# Mutating a nanobody against a DUF3299 protein

The surface covered by this nanobody was a patchwork of strands, loops and a short stretch of helix, with exposed glutamates among hydrophobic side chains. It belonged to a DUF3299 domain-containing protein from Sphingomonadales, of which the sequence below may be a single domain. All structures here were modeled, and all binding outcomes were predicted from those models rather than measured.

Target: MTLGGTAPRPPGTLDHEDDLRWVFFHDARVTADEAKGEYNAAFSPSLSKMEGQSFSITGYMLPIETSTKSAHFVLTRRSAGCPFCPPNEPTEAIEIFATGPVDYRQTPVTVEGRLHLIARSETGLFYRLDRAKVS

Starting nanobody: QVQLVESGGGLVQAGGTLKLSCAASGSISSIYPMAWYRQAPGKQRELVASIFNVAVLWYADSVKGRFTISKDNAENTLYLRMNSLKPEDTAVYYCKAIDLSGDTTGRYWGQGTQVTVSS

Backbone model:
Amino acid sequence: MTLGGTAPRPPGTLDHEDDLRWVFFHDARVTADEAKGEYNAAFSPSLSKMEGQSFSITGYMLPIETSTKSAHFVLTRRSAGCPFCPPNEPTEAIEIFATGPVDYRQTPVTVEGRLHLIARSETGLFYRLDRAKVS
Amino acid sequence: QVQLVESGGGLVQAGGTLKLSCAASGSISSIYPMAWYRQAPGKQRELVASIFNVAVLWYADSVKGRFTISKDNAENTLYLRMNSLKPEDTAVYYCKAIDLSGDTTGRYWGQGTQVTVSS
């Protein structure tokens, strides 16, 4: 897929509608420990202060399970189905553990939960919202 | 249960190109982080490239600009295109997948495919 071409863009798929709070998560330096097969994130002081605090953000659901609903999914800044969007960066994904099952949908959802930072990650997921509620 | 099968390895001269494939079967839609590792004789296995979620990519510094990881979700196949191959790329290449859908993280490895780069 060629991004940014002259072809007309579908309505409602443009990334200019994304939540600017994702930019806050870019304030981390991500490296890989190739020998151990782990990823490391060095979080800024301002981002580190968010550990354990309530946090709200809007993004797109990326299913982990095959069910039509789940309490465990990944939230990304940009939709996986957007042909004109740049790929999500490692810091543009957050693992969600919701208080109950949430119906999967392709439109953006707002998630609020307790934010945790993961400095050493085998999966490359450095952010988690626990006990999250979805609206 | 997930099975991973690598293919596409072989002997190639320095400067050459190979494309590795990793076909995944089983409960594929629940597998999100996938990666290529390699292990040269007498060395520890090391991460080469990984893909998280459908669009997140990163690479080891030693392969940046030469290797490209990609995934075909319709075929449930992970790829590694290796350009400008060097003798130090000689290794057994392994595919790994991580399944986050259960109560415990599932980790799956392929059997590996040999890549040999002659000088």

Numbering runs sequentially along each chain and follows no antibody scheme. In the starting model, the nanobody's framework lay against target Glu34, Gly37 and Tyr39. Its second complementarity-determining region (CDR2) reached target Tyr39, Leu62 and the loop from Asn88 to Pro90, while CDR3 met target Ile64, His72, Glu122 and Thr123.

Every mutation was made in the nanobody. Each design was built on, and compared with, the template: the best sequence up to that point.

## Design 1: p.Tyr32Phe

The calculation showed no real preference between p.Tyr32Phe and the template. Tyr32, in CDR1, had no steady contact with the target, and phenylalanine only grazed target Ile64. The deleted hydroxyl apparently contributed little, and the template was kept.

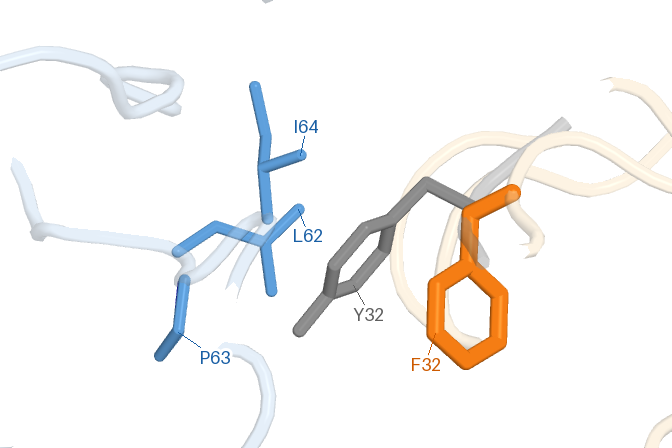
The p.Tyr32Phe mutation beside target Leu62, Pro63 and Ile64, with the old side chain in gray, the new one in orange and target residues in blue. The close-ups each come from a single predicted structure, whose polar contacts are dashed; a bond that most other predictions lack is treated as absent in the text.

## Design 2: p.Ile98Asn

The p.Ile98Asn mutation was disfavored by the calculation. Ile98, in CDR3, had rested against target Glu122 and Thr123, whereas the variant could not be placed reliably. An amide is costly to bury without hydrogen-bond partners, so this spot probably suited a nonpolar side chain better.

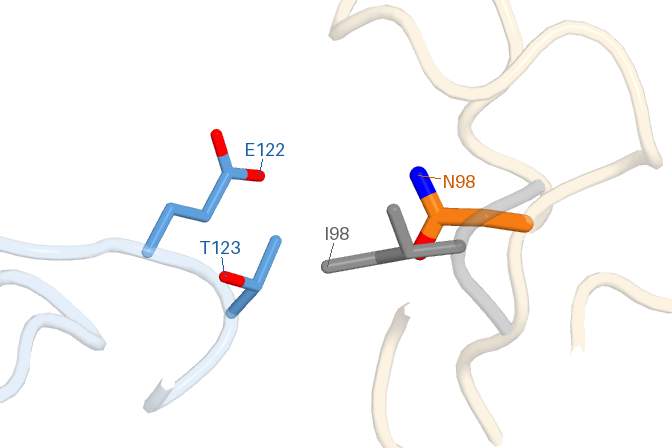
The p.Ile98Asn variant laid onto the template's pose, near target Glu122 and Thr123.

## Design 3: p.Phe52Trp + p.Arg107Ser

Together, p.Phe52Trp + p.Arg107Ser were disfavored, and the binding mode became uncertain. Phe52 in CDR2 had only brushed target Thr123, while Arg107 in CDR3 had formed a salt bridge with target Glu122. Serine cannot supply that charge, and tryptophan may have been too bulky, but the two effects could not be separated.

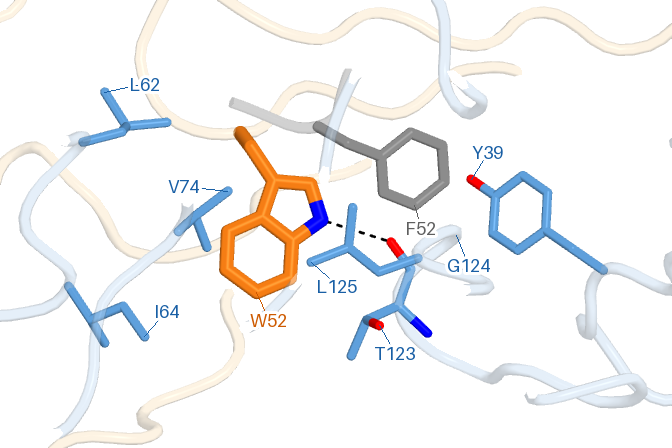
The p.Phe52Trp mutation among target Tyr39, Leu62, Ile64, Val74 and Leu125.

## Design 4: p.Tyr32Met + p.Lys96Asn

The calculation also disfavored p.Tyr32Met + p.Lys96Asn. No dependable complex emerged. Tyr32 had no steady contact to lose, but Lys96 in CDR3 had been salt-bridged to target Glu122. Removing its positive charge was the likelier cause, although neither mutation was tested alone.

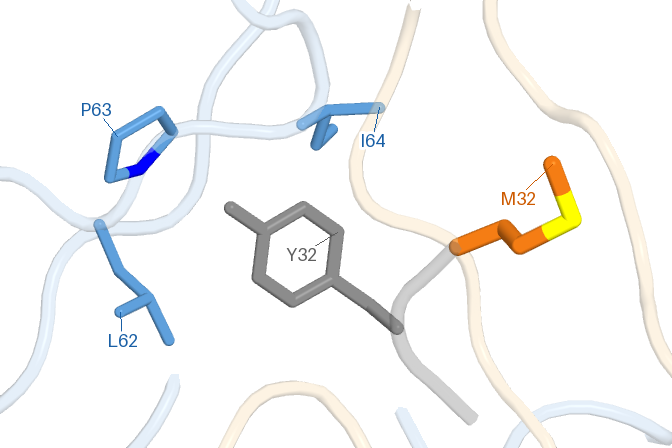
The p.Tyr32Met mutation near target Leu62, Pro63 and Ile64.

## Design 5: p.Phe52Pro + p.Val56Asn

The CDR2 pair p.Phe52Pro + p.Val56Asn was strongly disfavored. Val56 had nestled against target Asn88, Glu89 and Pro90, and Phe52 had lightly touched Thr123; the variant had no trustworthy orientation. Proline restricts the backbone and removes its hydrogen-bond donor, while asparagine made a nonpolar contact polar. Either could have unsettled the loop.

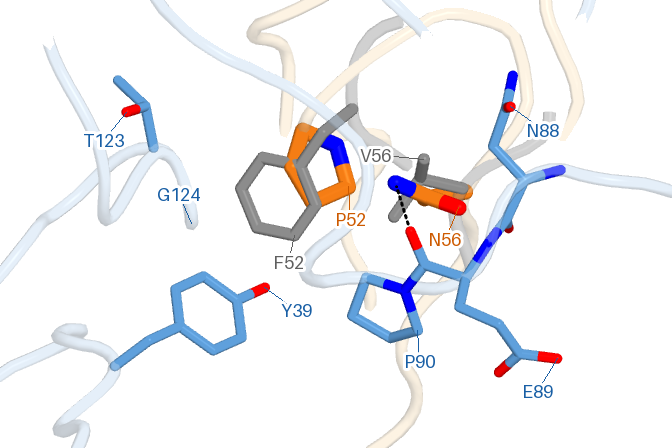
The p.Phe52Pro + p.Val56Asn mutations with target Tyr39, Asn88, Glu89, Pro90 and Thr123.

## Design 6: p.Asn53Asp + p.Ser101Asp

With p.Asn53Asp + p.Ser101Asp, the design was disfavored and its placement became unclear. Asn53 in CDR2 had leaned on target Leu62, and Ser101 in CDR3 had skimmed target Ile64 and Glu65. One new carboxylate thus replaced a side chain next to a leucine, and the other arrived near a like charge. Both were plausible liabilities.

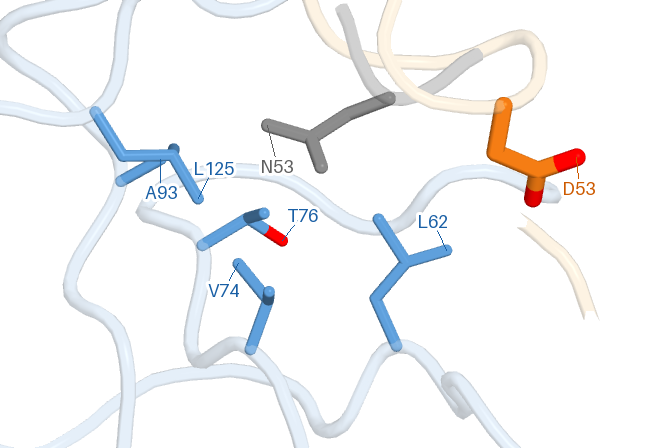
The p.Asn53Asp mutation near target Leu62, Val74, Thr76, Ala93 and Leu125.

## Design 7: p.Val56His

On its own, p.Val56His was disfavored by the calculation. The model no longer settled on a clear complex. Valine's compact, nonpolar side chain had fitted against target Asn88, Glu89 and Pro90, where a broader, more polar ring may have been hard to accommodate.

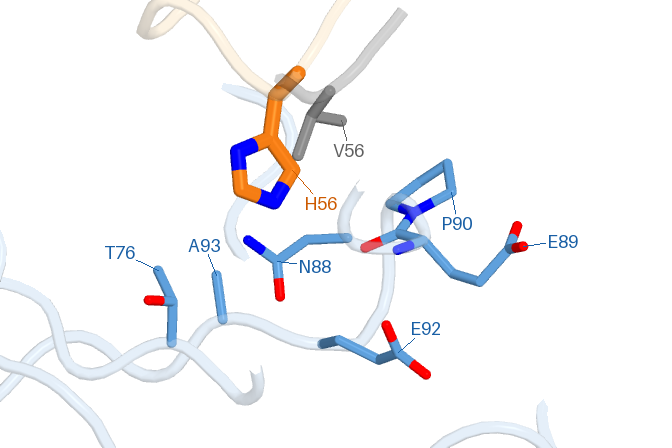
The p.Val56His mutation beside target Asn88, Glu89, Pro90 and Ala93.

## Design 8: p.Val56Arg

The calculation disfavored p.Val56Arg as well. Although target Glu89 might seem to invite a positive charge, no reliable pose replaced valine's fit against that loop. Asparagine, histidine and arginine had now all appeared here in disfavored designs, suggesting a need for a small hydrophobic residue.

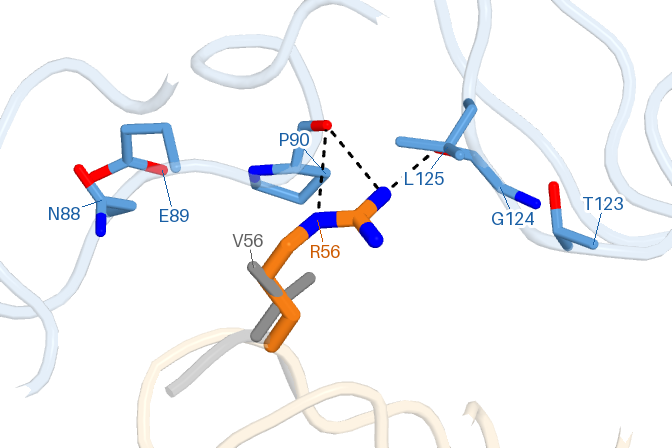
The p.Val56Arg mutation with target Asn88, Glu89, Pro90, Thr123 and Leu125.

## Design 9: p.Tyr32Phe + p.Trp58Tyr

The combination p.Tyr32Phe + p.Trp58Tyr was neither favored nor disfavored. Position 32 remained without a steady partner. In CDR2, Trp58 had covered target Val30, Tyr39 and Pro90; tyrosine instead lay against Ala32, Glu34 and Tyr39 and hydrogen-bonded to Glu34. The new contacts may simply have offset the old ones, and the starting sequence remained the template.

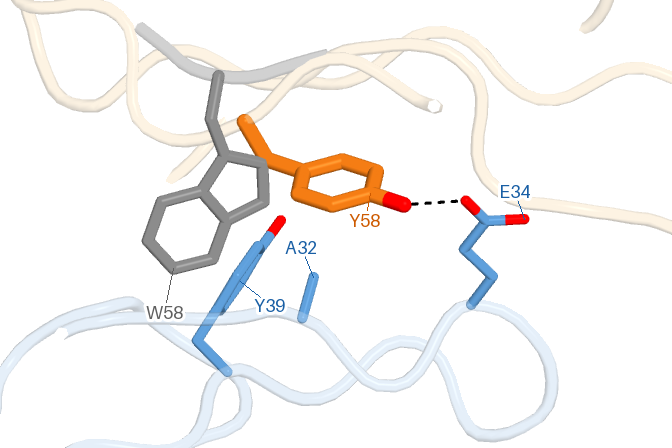
The p.Trp58Tyr mutation near target Ala32, Glu34 and Tyr39, with the old nanobody laid onto the new pose.

## Design 10: p.Trp58Ala + p.Ile98Leu

The calculation favored p.Trp58Ala + p.Ile98Leu. Ala58 kept tryptophan's contact with target Tyr39 but gave up Val30 and Pro90. Leu98 stayed against target Glu122 and no longer touched Thr123.

The gains lay elsewhere. Nanobody Ile31 reached target Thr66, framework Tyr37 hydrogen-bonded to the backbone of target Gly37, and framework Leu47 met target Glu38, although Arg107 lost its packing against Glu122. Removing the large indole may have let the framework settle closer while leucine kept position 98 hydrophobic, but neither mutation could be credited alone. Both were carried forward in the new template.

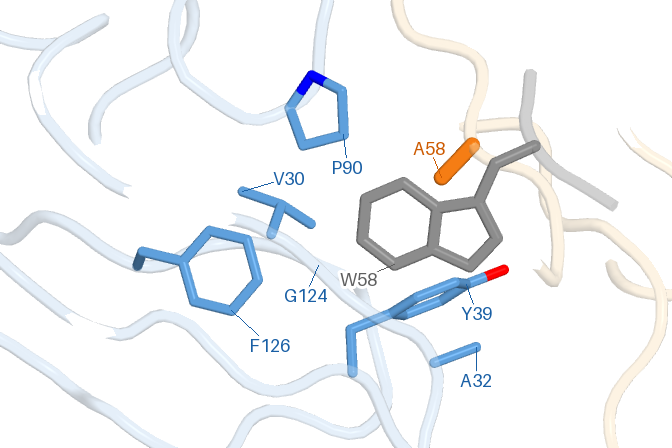
The p.Trp58Ala mutation with target Val30, Ala32, Tyr39 and Pro90.

## Design 11: p.Asn53Arg

Against the new template, p.Asn53Arg was strongly disfavored. Asn53 had still been resting on target Leu62, and with arginine the nanobody's position became doubtful. Taken with the earlier aspartate design, this suggested that charge of either sign was poorly suited to this hydrophobic neighbor.

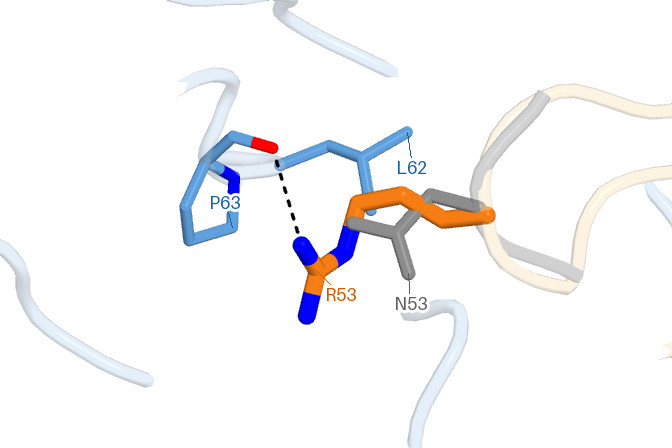
The p.Asn53Arg mutation beside target Leu62 and Pro63.

## Design 12: p.Val54Asp

The p.Val54Asp mutation in CDR2 was heavily disfavored. Valine had made no steady contact, whereas aspartate touched target Ala80 and the whole pose shifted. Nanobody Ile31 exchanged target Glu65 and Thr66 for Leu62, Leu57 gained target Pro90, and Leu98 gained target Thr123. Framework Tyr37 lost its hydrogen bond to target Gly37. The new contacts evidently did not make up for the rearrangement, showing that even a residue without a partner can influence the fit.

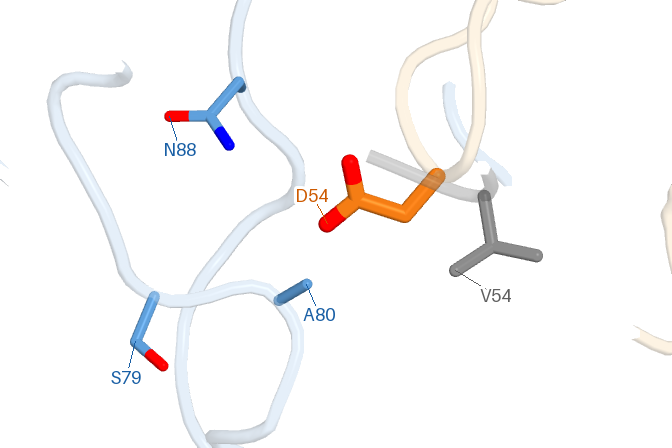
The p.Val54Asp mutation near target Ser79, Ala80 and Asn88.

## Design 13: p.Pro33Phe

The calculation strongly disfavored p.Pro33Phe and gave no convincing complex. Pro33, in CDR1, had touched target Thr123 at the start but had no steady contact in this template, so lost contacts did not explain the result. Proline may have shaped the loop, or the aromatic ring may have lacked room.

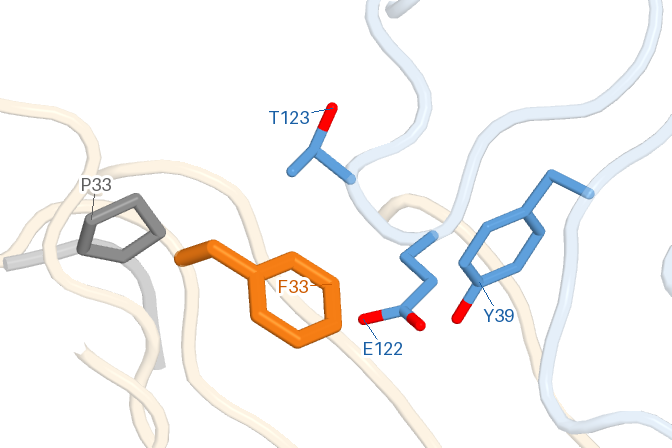
The p.Pro33Phe mutation with target Tyr39, Glu122 and Thr123.

## Design 14: p.Pro33Phe + p.Phe52Ile

The pairing p.Pro33Phe + p.Phe52Ile was also strongly disfavored, with no well-defined pose. In this template, Pro33 lacked a steady partner, while Phe52 sat on a hydrophobic patch of target Leu62, Val74 and Leu125. Since p.Pro33Phe alone had been enough for a large setback, the design revealed little about isoleucine.

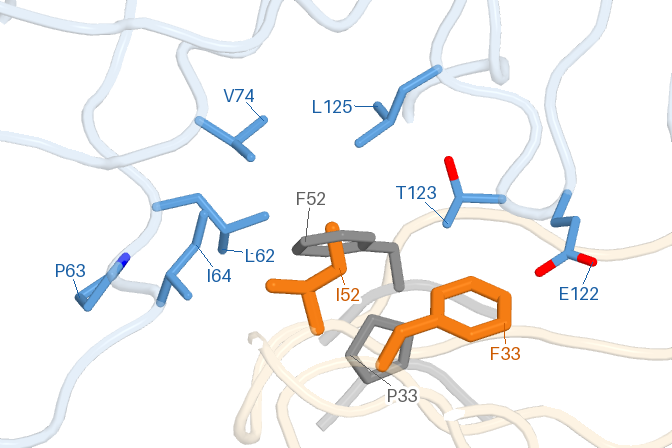
The p.Pro33Phe + p.Phe52Ile mutations among target Leu62, Ile64, Val74, Glu122, Thr123 and Leu125.

## Design 15: p.Asn53Arg + p.Leu100Arg

Combining p.Asn53Arg + p.Leu100Arg gave a heavily disfavored design that could not be positioned with confidence. Asn53 had contacted target Leu62, and Leu100 in CDR3 had contacted target Thr123. Both sites received long, charged side chains, though the first mutation could have accounted for the outcome by itself.

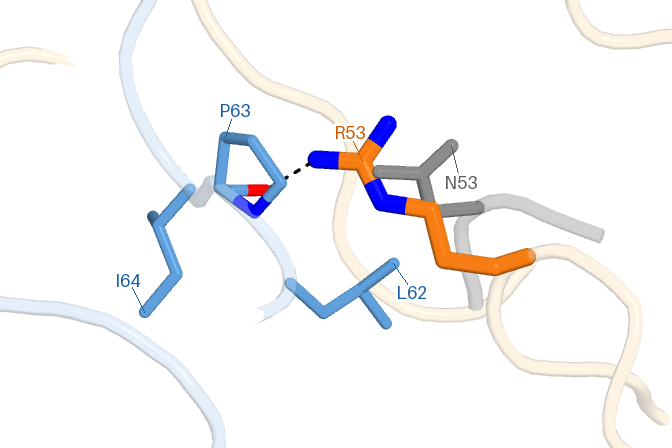
The p.Asn53Arg mutation near target Leu62, Pro63 and Ile64.

## Design 16: p.Phe52Ile + p.Asn53Arg

The calculation came out strongly against p.Phe52Ile + p.Asn53Arg. Arg53 retained the contact with target Leu62, but Ile52 only grazed target Thr123 and Leu125, where phenylalanine had covered Leu62, Val74 and Leu125.

The pose shifted: nanobody Pro33 gained target Thr123 and Val54 gained target Thr76 and Asn88, while Ile31 lost target Pro63, Glu65 and Thr66. Accommodating arginine may have pulled CDR1 away from that loop.

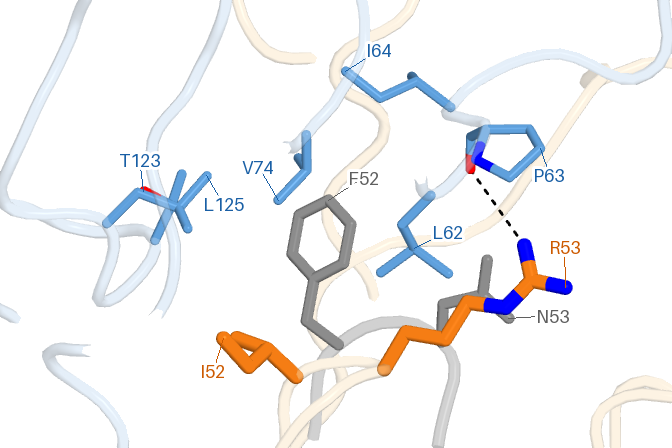
The p.Phe52Ile + p.Asn53Arg mutations with target Leu62, Pro63, Val74, Thr123 and Leu125.

## Design 17: p.Leu100Arg

Tested alone, p.Leu100Arg was strongly disfavored. Leucine had lain against target Thr123, and arginine left the binding mode unresolved. A charged group may have been difficult to shelter here, even on a target with several acidic residues.

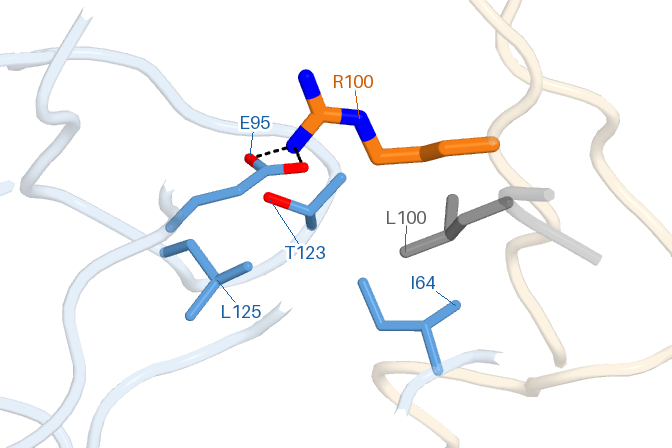
The p.Leu100Arg mutation among target Ile64, Glu95, Thr123 and Leu125.

## Design 18: p.Phe52Ile

By itself, p.Phe52Ile was strongly favored by the calculation. Isoleucine kept phenylalanine's contact with target Leu125 and released Leu62 and Val74. Framework Gln44 now rested on target Ala35 and hydrogen-bonded to its backbone, and Leu47 gained packing against target Glu34. Meanwhile, nanobody Ile31 lost target Thr66, and Leu100 lost target Thr123.

A smaller hydrophobic side chain, without proline's backbone restriction, may have let the framework seat better on the target's helix. Its benefit had been hidden when it was paired with p.Pro33Phe or p.Asn53Arg, each strongly disfavored alone. This design became the template.

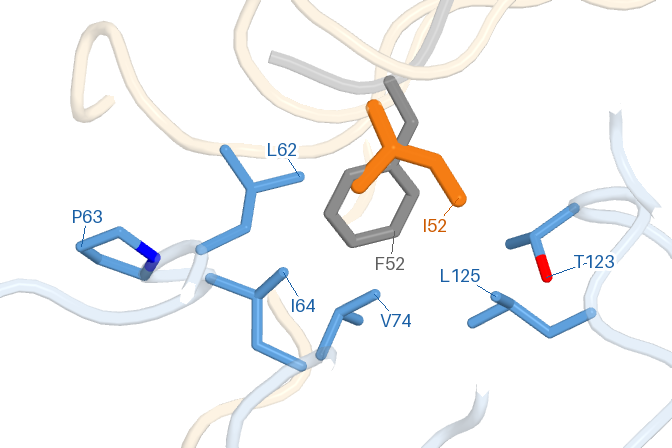
The p.Phe52Ile mutation near target Leu62, Pro63, Ile64, Val74, Thr123 and Leu125.

## The resulting nanobody

The best design overall carried p.Phe52Ile + p.Trp58Ala + p.Ile98Leu. The calculation strongly favored it over the starting nanobody and modeled its interface with confidence.

Final nanobody: QVQLVESGGGLVQAGGTLKLSCAASGSISSIYPMAWYRQAPGKQRELVASIINVAVLAYADSVKGRFTISKDNAENTLYLRMNSLKPEDTAVYYCKALDLSGDTTGRYWGQGTQVTVSS

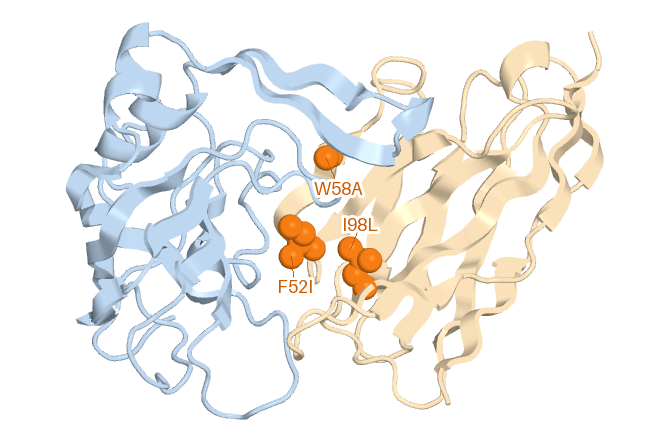
The whole final complex, with the target in pale blue, the nanobody in pale orange and the side chains that differ from the start as orange spheres.

## What this target wants from a binder

The predictions favored a close framework fit along the target's helix and adjoining strand. Nanobody Gln44, Leu47, Ala60 and Ser62 met target Glu34 or Ala35, Tyr37 hydrogen-bonded to target Gly37, and Ser50 and Ala58 engaged target Tyr39. This fit tolerated the like charges of nanobody Glu46 and target Glu34.

In CDR2, the favored design had a medium-sized hydrophobic residue at 52 against target Leu125, a neutral asparagine at 53 beside target Leu62 and Pro63, and compact side chains at 56 and 58. The backbones of nanobody Ala55 and Leu57 hydrogen-bonded to target Asn88, while Ile31 in CDR1 covered target Pro63 through Glu65. At target Glu122, the predictions supported keeping positive charges at nanobody positions 96 and 107, with a nonpolar residue at 98.

The changes to avoid, according to the predictions, were added charge at 53, 54 or 100, polar replacements at 56 or 98, and phenylalanine in place of Pro33. Both favored steps reduced aromatic bulk in CDR2 and brought new framework contacts, suggesting that the fit of the whole nanobody mattered more than how much any one side chain touched.